Side-chain replacements in a minibinder against an ArsR-type protein

The target is an HTH ArsR-type domain-containing protein from Anaerolineae, possibly represented here by a single domain.

Target sequence: MPGDLFGRTKDLTKCFKALSDIARLRIVAELAANAELNVSELVDALKVSQPLISWHLRRLEKVGLVEVRREGRQAYCSLNWGRLRRYLQDFTEVLGEAG

Starting binder sequence: MSKKKKKAVKEVAKLFVLVAILGAIMGPEDEFEDYVDEIAELLGIDPEILKNKLKELKKGKKDPEEVVEELLEEIEEKEEE

Here is the predicted structure of the unmutated complex.
């Protein structure tokens, strides 16, 4: 693969895999509707244990979709809108090339 | 719903649509049907509508851009209710 396309495709694959899980889609939807939520609020919204929520957040944070701000014992989660919009642009370009 | 919140929800909806389309193109796992049902629920649209559009995409009857546009129109119509 060309180097430019390879790097872009690799990042998109990581993002796609991070979003290929129902719990992670729900986390992103909750953060879109509520600009910032702590981990306890995500547990309540998804009805999934805190260790699983933390594990999912780590996966989303690793690809840059979620930012975590820590204050004392609380972790506050929000979407990284700059990175999300970059992914939107890249996905759209890939689909336009496929068409 | 505020203009900022409406825009945020729309951008995430577009992301979910694109993920569903990429999943359909790449021939994802045998659990794809449940995944599509959950995406439709999150988008607030009829799961059969989403499934049919992804099927048309896989058969080559529609371009990916057409499917994106049609699904976003469905989502916006639901928001107006």
């Amino acid at each position: 693969m060309p180097g430019d396309l390879f790097g872009r495709t690799k990042d998109l694959t990581k993002c796609f895999k991070a979003l290929s899980d129902i719990a992670r889609l729900r986390i992103v939807a909750e953060l879109a509707a509520n600009a910032e939520l702590n981990v306890s609020e995500l547990v309540d919204a998804l009805k999934v244990s805190q260790p699983l929520i933390s594990w999912h957040l780590r996966r989303l944070e690793k690809v840059g979709l979620v930012e975590v701000r820590r204050e004392g014992r609380q972790a506050y989660c929000s979407l990284n809108w700059g990175r999300l919009r970059r992914y939107l642009q890249d996905f759209t370009e890939v689909l336009g090339e496929a068409g | 719903m505020s203009k900022k919140k409406k825009k945020a929800v729309k951008e995430v909806a577009k992301l979910f649509v694109l993920v569903a389309i990429l999943g359909a193109i790449m021939g994802p796992e045998d659990e794809f049907e449940d995944y599509v049902d959950e995406i439709a629920e999150l988008l607030g649209i009829d799961p059969e509508i989403l499934k049919n559009k992804l099927k048309e995409l896989k058969k080559g009857k529609k371009d990916p851009e057409e499917v994106v546009e049609e699904l976003l129109e469905e989502i916006e119509e639901k928001e107006e209710e």

All structures and outcomes described here are computed predictions, and none has been confirmed by experiment.

The first variant has leucine in place of Met26 in the binder's first helix, and it scores about level with the starting design, which remains the incumbent. The methionine only grazes the target's Phe16, and the leucine makes no lasting contact. Little appears to be at stake in exchanging these nonpolar side chains at the edge of the interface.

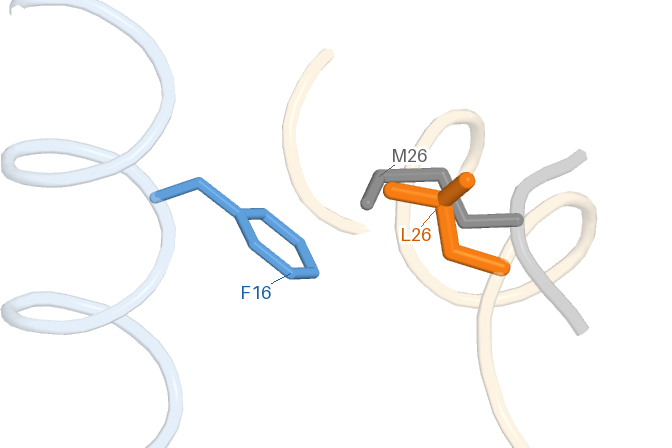
Leucine in place of binder Met26 beside the target's Phe16, with the old side chain gray, the new one orange and target residues blue. Each close-up shows one of several predicted models, with close polar atoms joined by dashes; the text follows the consensus of the predictions, so the two can differ.

With phenylalanine in place of Lys5, leucine in place of Ala8, tryptophan in place of Phe16 and tyrosine in place of Ile21, the modelled interface deteriorates sharply. In the incumbent, binder Phe16 rests against the target's Leu25, Val28 and Ala29, and Lys5 hydrogen-bonds to the backbone of the target's Ala33. Crowding and loss of that bond are both plausible causes, but the variant has no reliable pose in which to examine them.

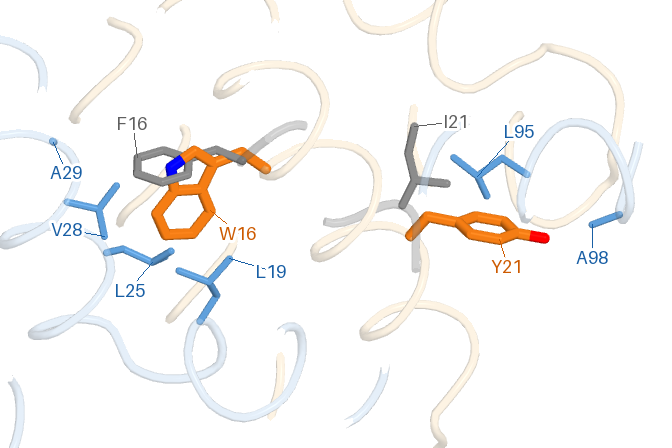
Tryptophan in place of binder Phe16 and tyrosine in place of Ile21, laid onto the earlier pose near the target's Leu25, Val28, Ala29 and Leu95.

A variant with aspartate in place of Lys5, methionine in place of Ile21, glutamine in place of Glu38 and alanine in place of Val68 scores far below the incumbent. Its placement on the target is uncertain. Glutamine lacks the charge with which Glu38, on the second helix, pairs with the target's Arg26, and aspartate cannot donate a hydrogen bond as lysine does. Either loss could contribute.

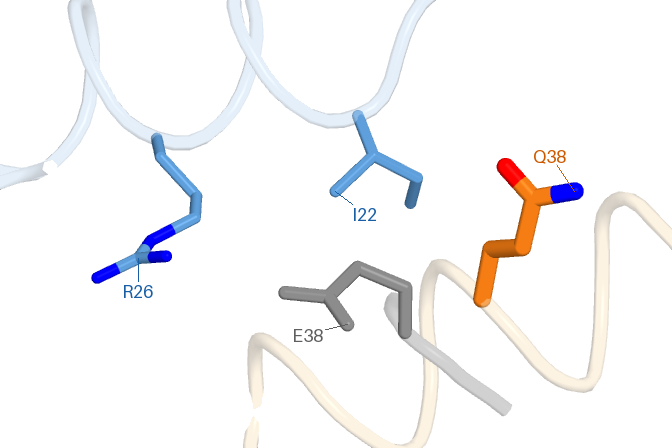
Glutamine in place of binder Glu38, with the target's Ile22 and Arg26.

For tryptophan in place of Val19, phenylalanine in place of Ile21, isoleucine in place of Tyr35 and tyrosine in place of Pro64, the predicted effect is strongly negative. Binder Val19 sits against the target's Phe16 and Leu19, where a double ring may not fit. Isoleucine also gives up the hydrogen bond from Tyr35 to the backbone of the target's Leu19. No dependable complex emerges, and no single replacement can be blamed.

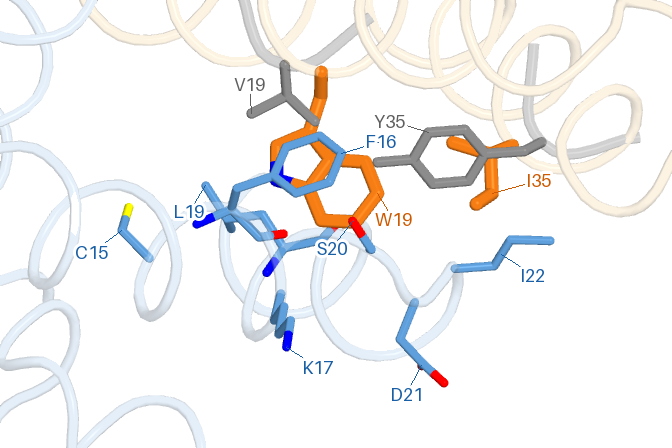
Tryptophan in place of binder Val19 and isoleucine in place of Tyr35, laid onto the earlier pose near the target's Phe16, Leu19 and Ser20.

Histidine in place of Lys14, threonine in place of Phe16, glutamine in place of Met26 and leucine in place of Glu38 together send computed binding steeply down. Threonine would cover much less of the nonpolar patch around the target's Leu25 than phenylalanine does, and leucine cannot form a salt bridge with the target's Arg26. These are inferences from the incumbent, as the variant's own position is unresolved.

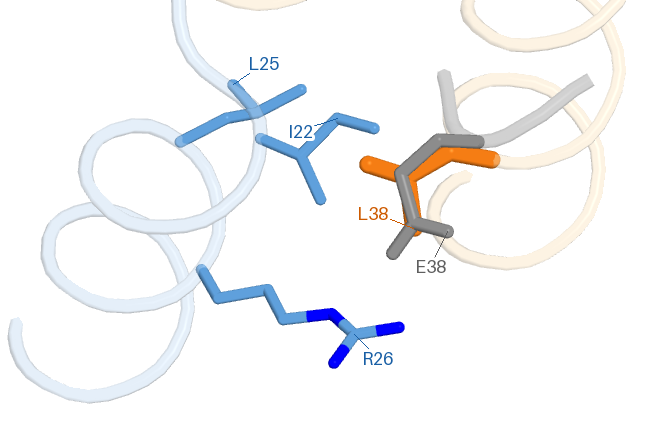
Leucine in place of binder Glu38, with the target's Ile22, Leu25 and Arg26.

The combination of tyrosine in place of Lys5, alanine in place of Val19, valine in place of Leu42 and isoleucine in place of Val68 is far inferior by the score. Val19 packs against the target's Phe16 and Leu19, and Leu42 against its Leu25 and Arg26. Shortening both may leave gaps, although the prediction is too uncertain to show them.

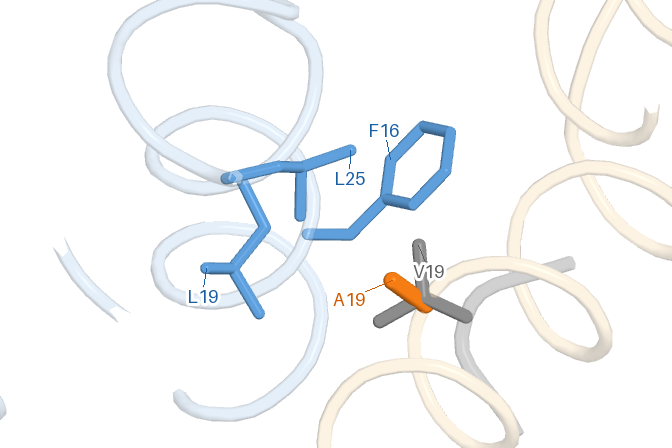
Alanine in place of binder Val19, with the target's Phe16, Leu19 and Leu25.

Given glutamine in place of Glu11, isoleucine in place of Gly23, lysine in place of Met26 and aspartate in place of Glu41, the binder scores below the incumbent. Of the original residues, Glu11 is the most engaged, lying against the target's Trp81 and forming a salt bridge with its Arg85. Neutralizing it may matter, as may placing bulk and charge near the target's Phe16. The variant does not settle into a trustworthy pose.

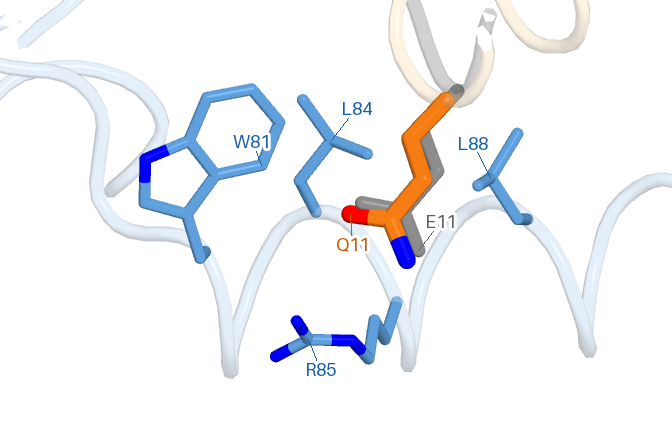
Glutamine in place of binder Glu11, with the target's Trp81, Leu84, Arg85 and Leu88.

With methionine in place of Glu38 as the sole replacement, the modelled interface deteriorates. The glutamate lies against the target's Ile22 and pairs with its Arg26, whereas the methionine variant cannot be placed with confidence. Methionine offers similar length without charge, which suggests that an acidic group is useful here and agrees with the glutamine and leucine variants.

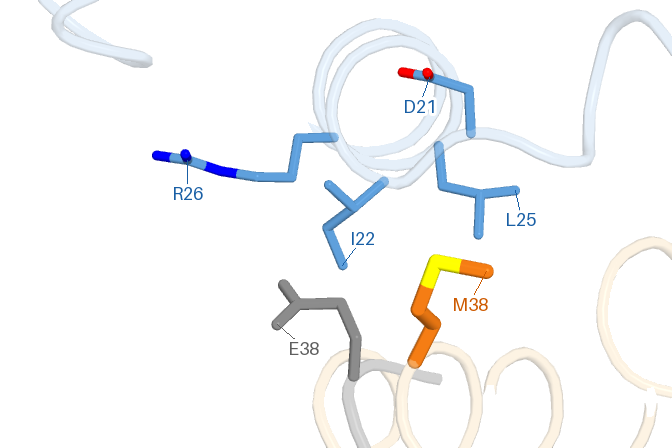
Methionine in place of binder Glu38, with the target's Asp21, Ile22, Leu25 and Arg26.

When the binder carries alanine in place of Val12, tyrosine in place of Phe16, leucine in place of Ile25 and isoleucine in place of Tyr35, computed binding goes down heavily. Val12 occupies the space between the target's Val28, Ala32 and Trp81, which alanine would fill less well. Tyrosine at binder position 16 would bring a hydroxyl to a nonpolar surface. Without a credible pose, both explanations remain tentative.

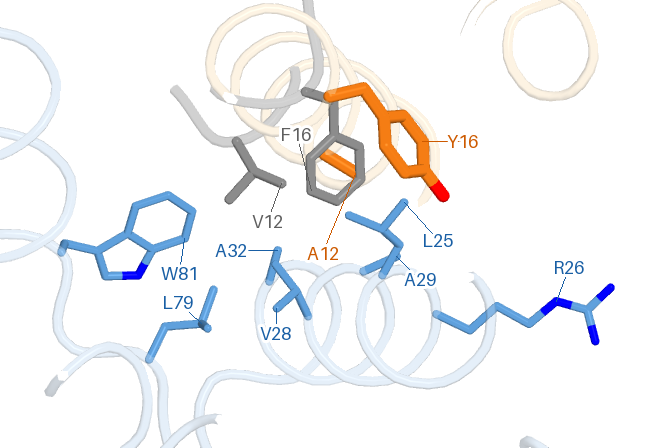
Alanine in place of binder Val12 and tyrosine in place of Phe16, with the target's Leu25, Val28, Ala29, Ala32 and Trp81.

Asparagine in place of Glu11, alanine in place of Ile25, isoleucine in place of Tyr35 and alanine in place of Leu42 have a large negative predicted effect. The set removes the charge facing the target's Arg85 and trims two side chains that cover its Leu25. The losses may add up, but the docking is too doubtful to apportion them.

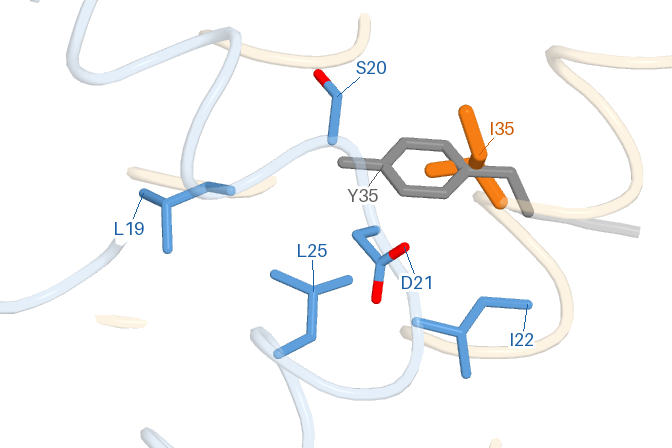
Isoleucine in place of binder Tyr35, laid onto the earlier pose near the target's Leu19, Ser20 and Leu25.

A variant bearing tyrosine in place of Val12, tyrosine in place of Gly23, tryptophan in place of Met26 and valine in place of Pro64 is inferior by the score. No well-defined complex is predicted. Val12 is already flanked by the target's Val28, Ala32 and Trp81, so a ring there may be too large, although the new rings near the target's Phe16 could also be responsible.

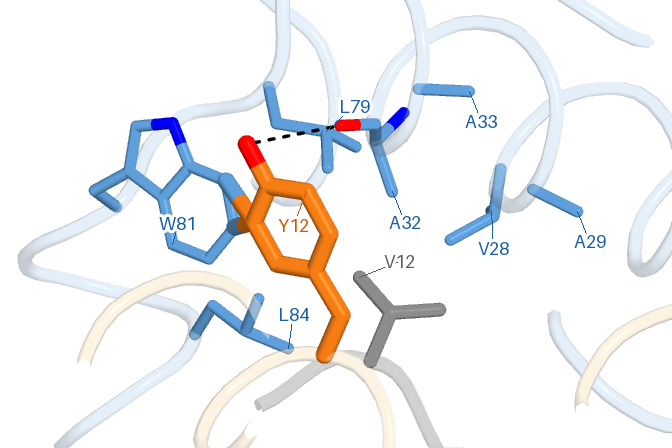
Tyrosine in place of binder Val12, with the target's Val28, Ala32 and Trp81.

Glutamate in place of Leu18, on its own, scores far below the incumbent. The leucine packs against the target's Phe91 and Leu95, and with glutamate the binder no longer has a convincing position. The likely reason is that burying a carboxylate against these hydrocarbons strips it of water without supplying a partner.

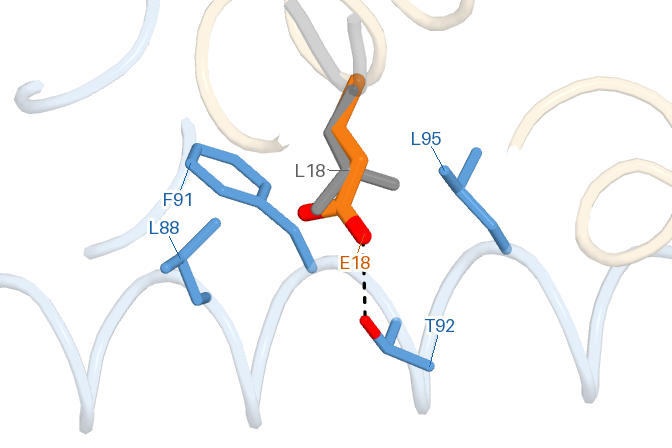
Glutamate in place of binder Leu18, with the target's Leu88, Phe91, Thr92 and Leu95.

With phenylalanine in place of Leu15, leucine in place of Ile25, glutamate in place of Tyr35 and arginine in place of Glu38, the modelled interface deteriorates severely. Leu15 nestles among the target's Leu19, Leu84, Leu88 and Phe91, which may leave little room for a ring. The new arginine would also face the like charge of the target's Arg26. An unreliable pose leaves these possibilities open.

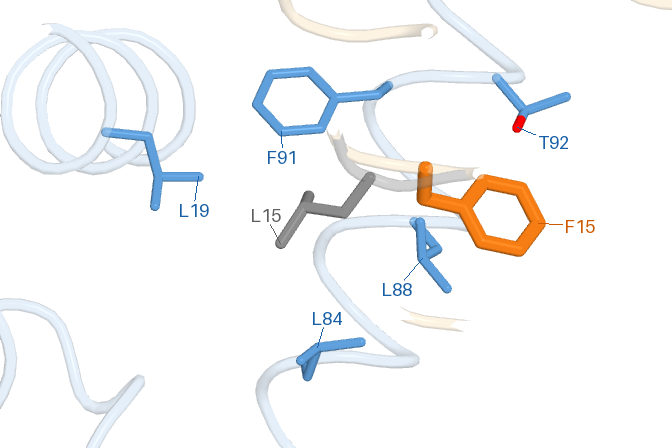
Phenylalanine in place of binder Leu15, laid onto the earlier pose among the target's Leu19, Leu84, Leu88 and Phe91.

The predicted effect of valine in place of Leu15, phenylalanine in place of Leu18, glutamine in place of Tyr35 and lysine in place of Leu42 is strongly negative. Valine may reach less deeply into the pocket that Leu15 fills, and lysine would bring positive charge toward the target's Arg26. The binder's placement is again unclear, and the causes cannot be separated.

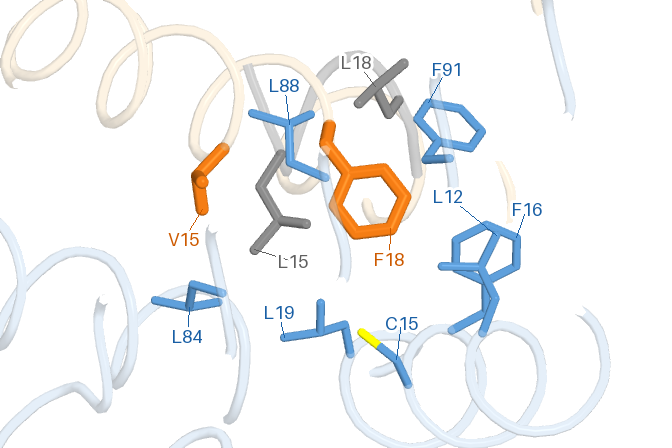
Phenylalanine in place of binder Leu18 and valine in place of Leu15, with the target's Leu19, Leu84, Leu88 and Phe91.

With glutamate in place of Ala8, computed binding goes up, and this variant becomes the incumbent. Both side chains pack against the target's Trp81. Nearby, Lys5 gains a hydrogen bond to the backbone of the target's Ala32 and Glu11 reaches its Leu88, while packing against the target's Ala33 and Val28 is lost. The glutamate forms no salt bridge with the target, so the contacts do not fully explain the gain. Its charge may suit the neighborhood of the target's Arg85 or stabilize the binder's lysine-rich first helix.

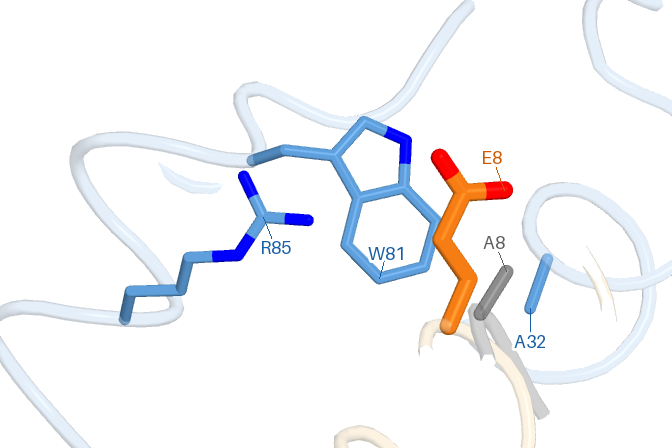
Glutamate in place of binder Ala8, with the target's Ala32, Trp81 and Arg85.

On the Glu8 background, methionine in place of Leu22, leucine in place of Met26, leucine in place of Tyr35 and methionine in place of Glu65 score above the incumbent, and all are carried forward. Met22 keeps the leucine's contacts with the target's Phe16 and Phe91 and adds Leu95. Met65, on the fourth helix, packs against the target's Thr92 and Leu95, where glutamate had no stable contact. Leu26 touches the target's Phe16, as the methionine does in the Glu8 design.

Binder Leu35 gives up the tyrosine's hydrogen bond but lies along the target's Ser20, Asp21, Ile22 and Leu25. That bond is therefore dispensable in this setting, and its loss need not explain the earlier variants at this position. Broader nonpolar coverage is a reasonable explanation for the gain, though the credit belongs to the group.

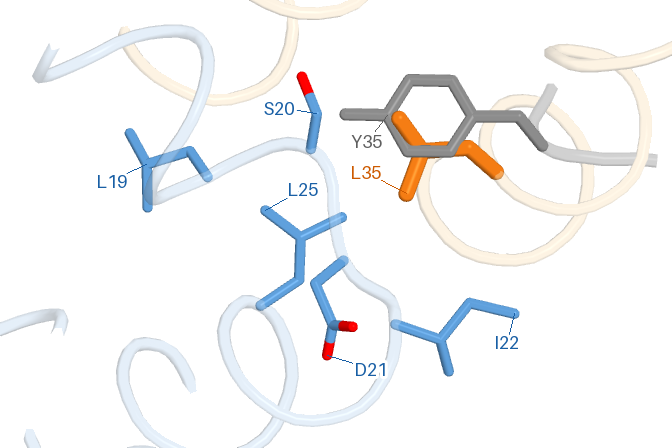
Leucine in place of binder Tyr35, with the target's Leu19, Ser20, Asp21, Ile22 and Leu25.

When that design receives leucine in place of Val9, threonine in place of Val19, alanine in place of Gly23 and arginine in place of Lys55, the modelled interface improves and the variant takes over as incumbent. Leu9 reaches the target's Ala32, which valine does not steadily touch. Thr19, similar in shape to valine, keeps the contacts with the target's Phe16 and Leu19. Ala23 turns a glancing contact with the target's Phe16 into packing, and binder Phe32 joins it there, while Arg55 stays clear of the target. Binder Ile21 loses the target's Leu95, and Leu35 loses its Ile22. The added packing may outweigh these losses, but no replacement is tested alone.

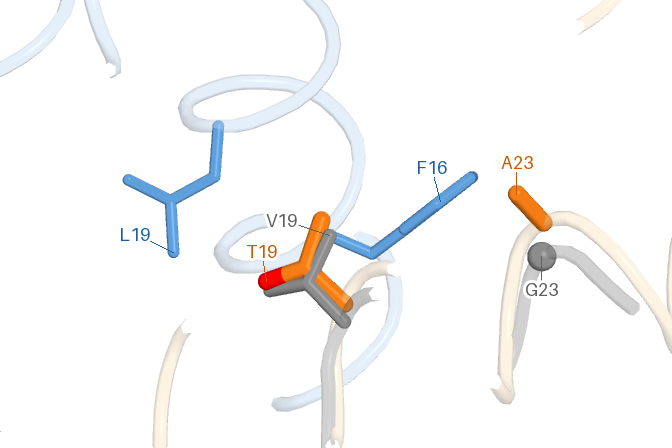
Threonine in place of binder Val19 and alanine in place of Gly23, with the target's Phe16 and Leu19.

This variant is the best design overall. It scores far above the start and has a confidently predicted interface, combining Glu8, Leu9, Thr19, Met22, Ala23, Leu26, Leu35, Arg55 and Met65.

Final binder sequence: MSKKKKKELKEVAKLFVLTAIMAAILGPEDEFEDLVDEIAELLGIDPEILKNKLRELKKGKKDPMEVVEELLEEIEEKEEE

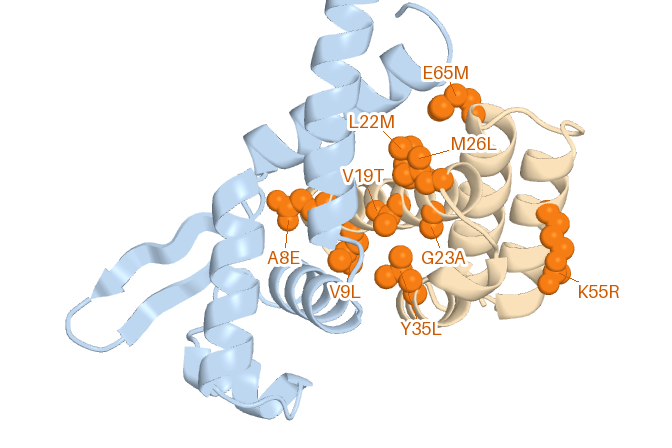
The whole final complex, with the target pale blue, the binder pale orange and side chains that differ from the start as orange spheres.

For this target, the predictions favor a largely nonpolar face on the binder's first helix. Val12 meets the target's Ala32 and Trp81, Leu15 sits among its Leu19, Leu84 and Leu88, Phe16 covers its Leu25, Val28 and Ala29, and Leu18 meets its Phe91. Compact side chains at binder positions 19 and 23, with nonpolar ones at 22, 26 and 32, surround the target's Phe16. Aliphatic residues at binder positions 35, 39 and 42 cover the target's Leu25, while Leu9 extends the interface to its Ala32 and Met65 to its Thr92 and Leu95.

Acidic residues are favored at the rim: Glu8 beside the target's Trp81, Glu11 paired with its Arg85, and Glu38 against its Arg26, although that last contact is packing rather than a salt bridge in the final model. The clearest things to avoid, each supported by a single replacement, are a negative charge at binder position 18 and exchanging the acid at 38 for a nonpolar side chain. The predictions also disfavor enlarging or shrinking the side chains at 12, 15, 16 and 19, but that evidence comes only from variants with several replacements at once.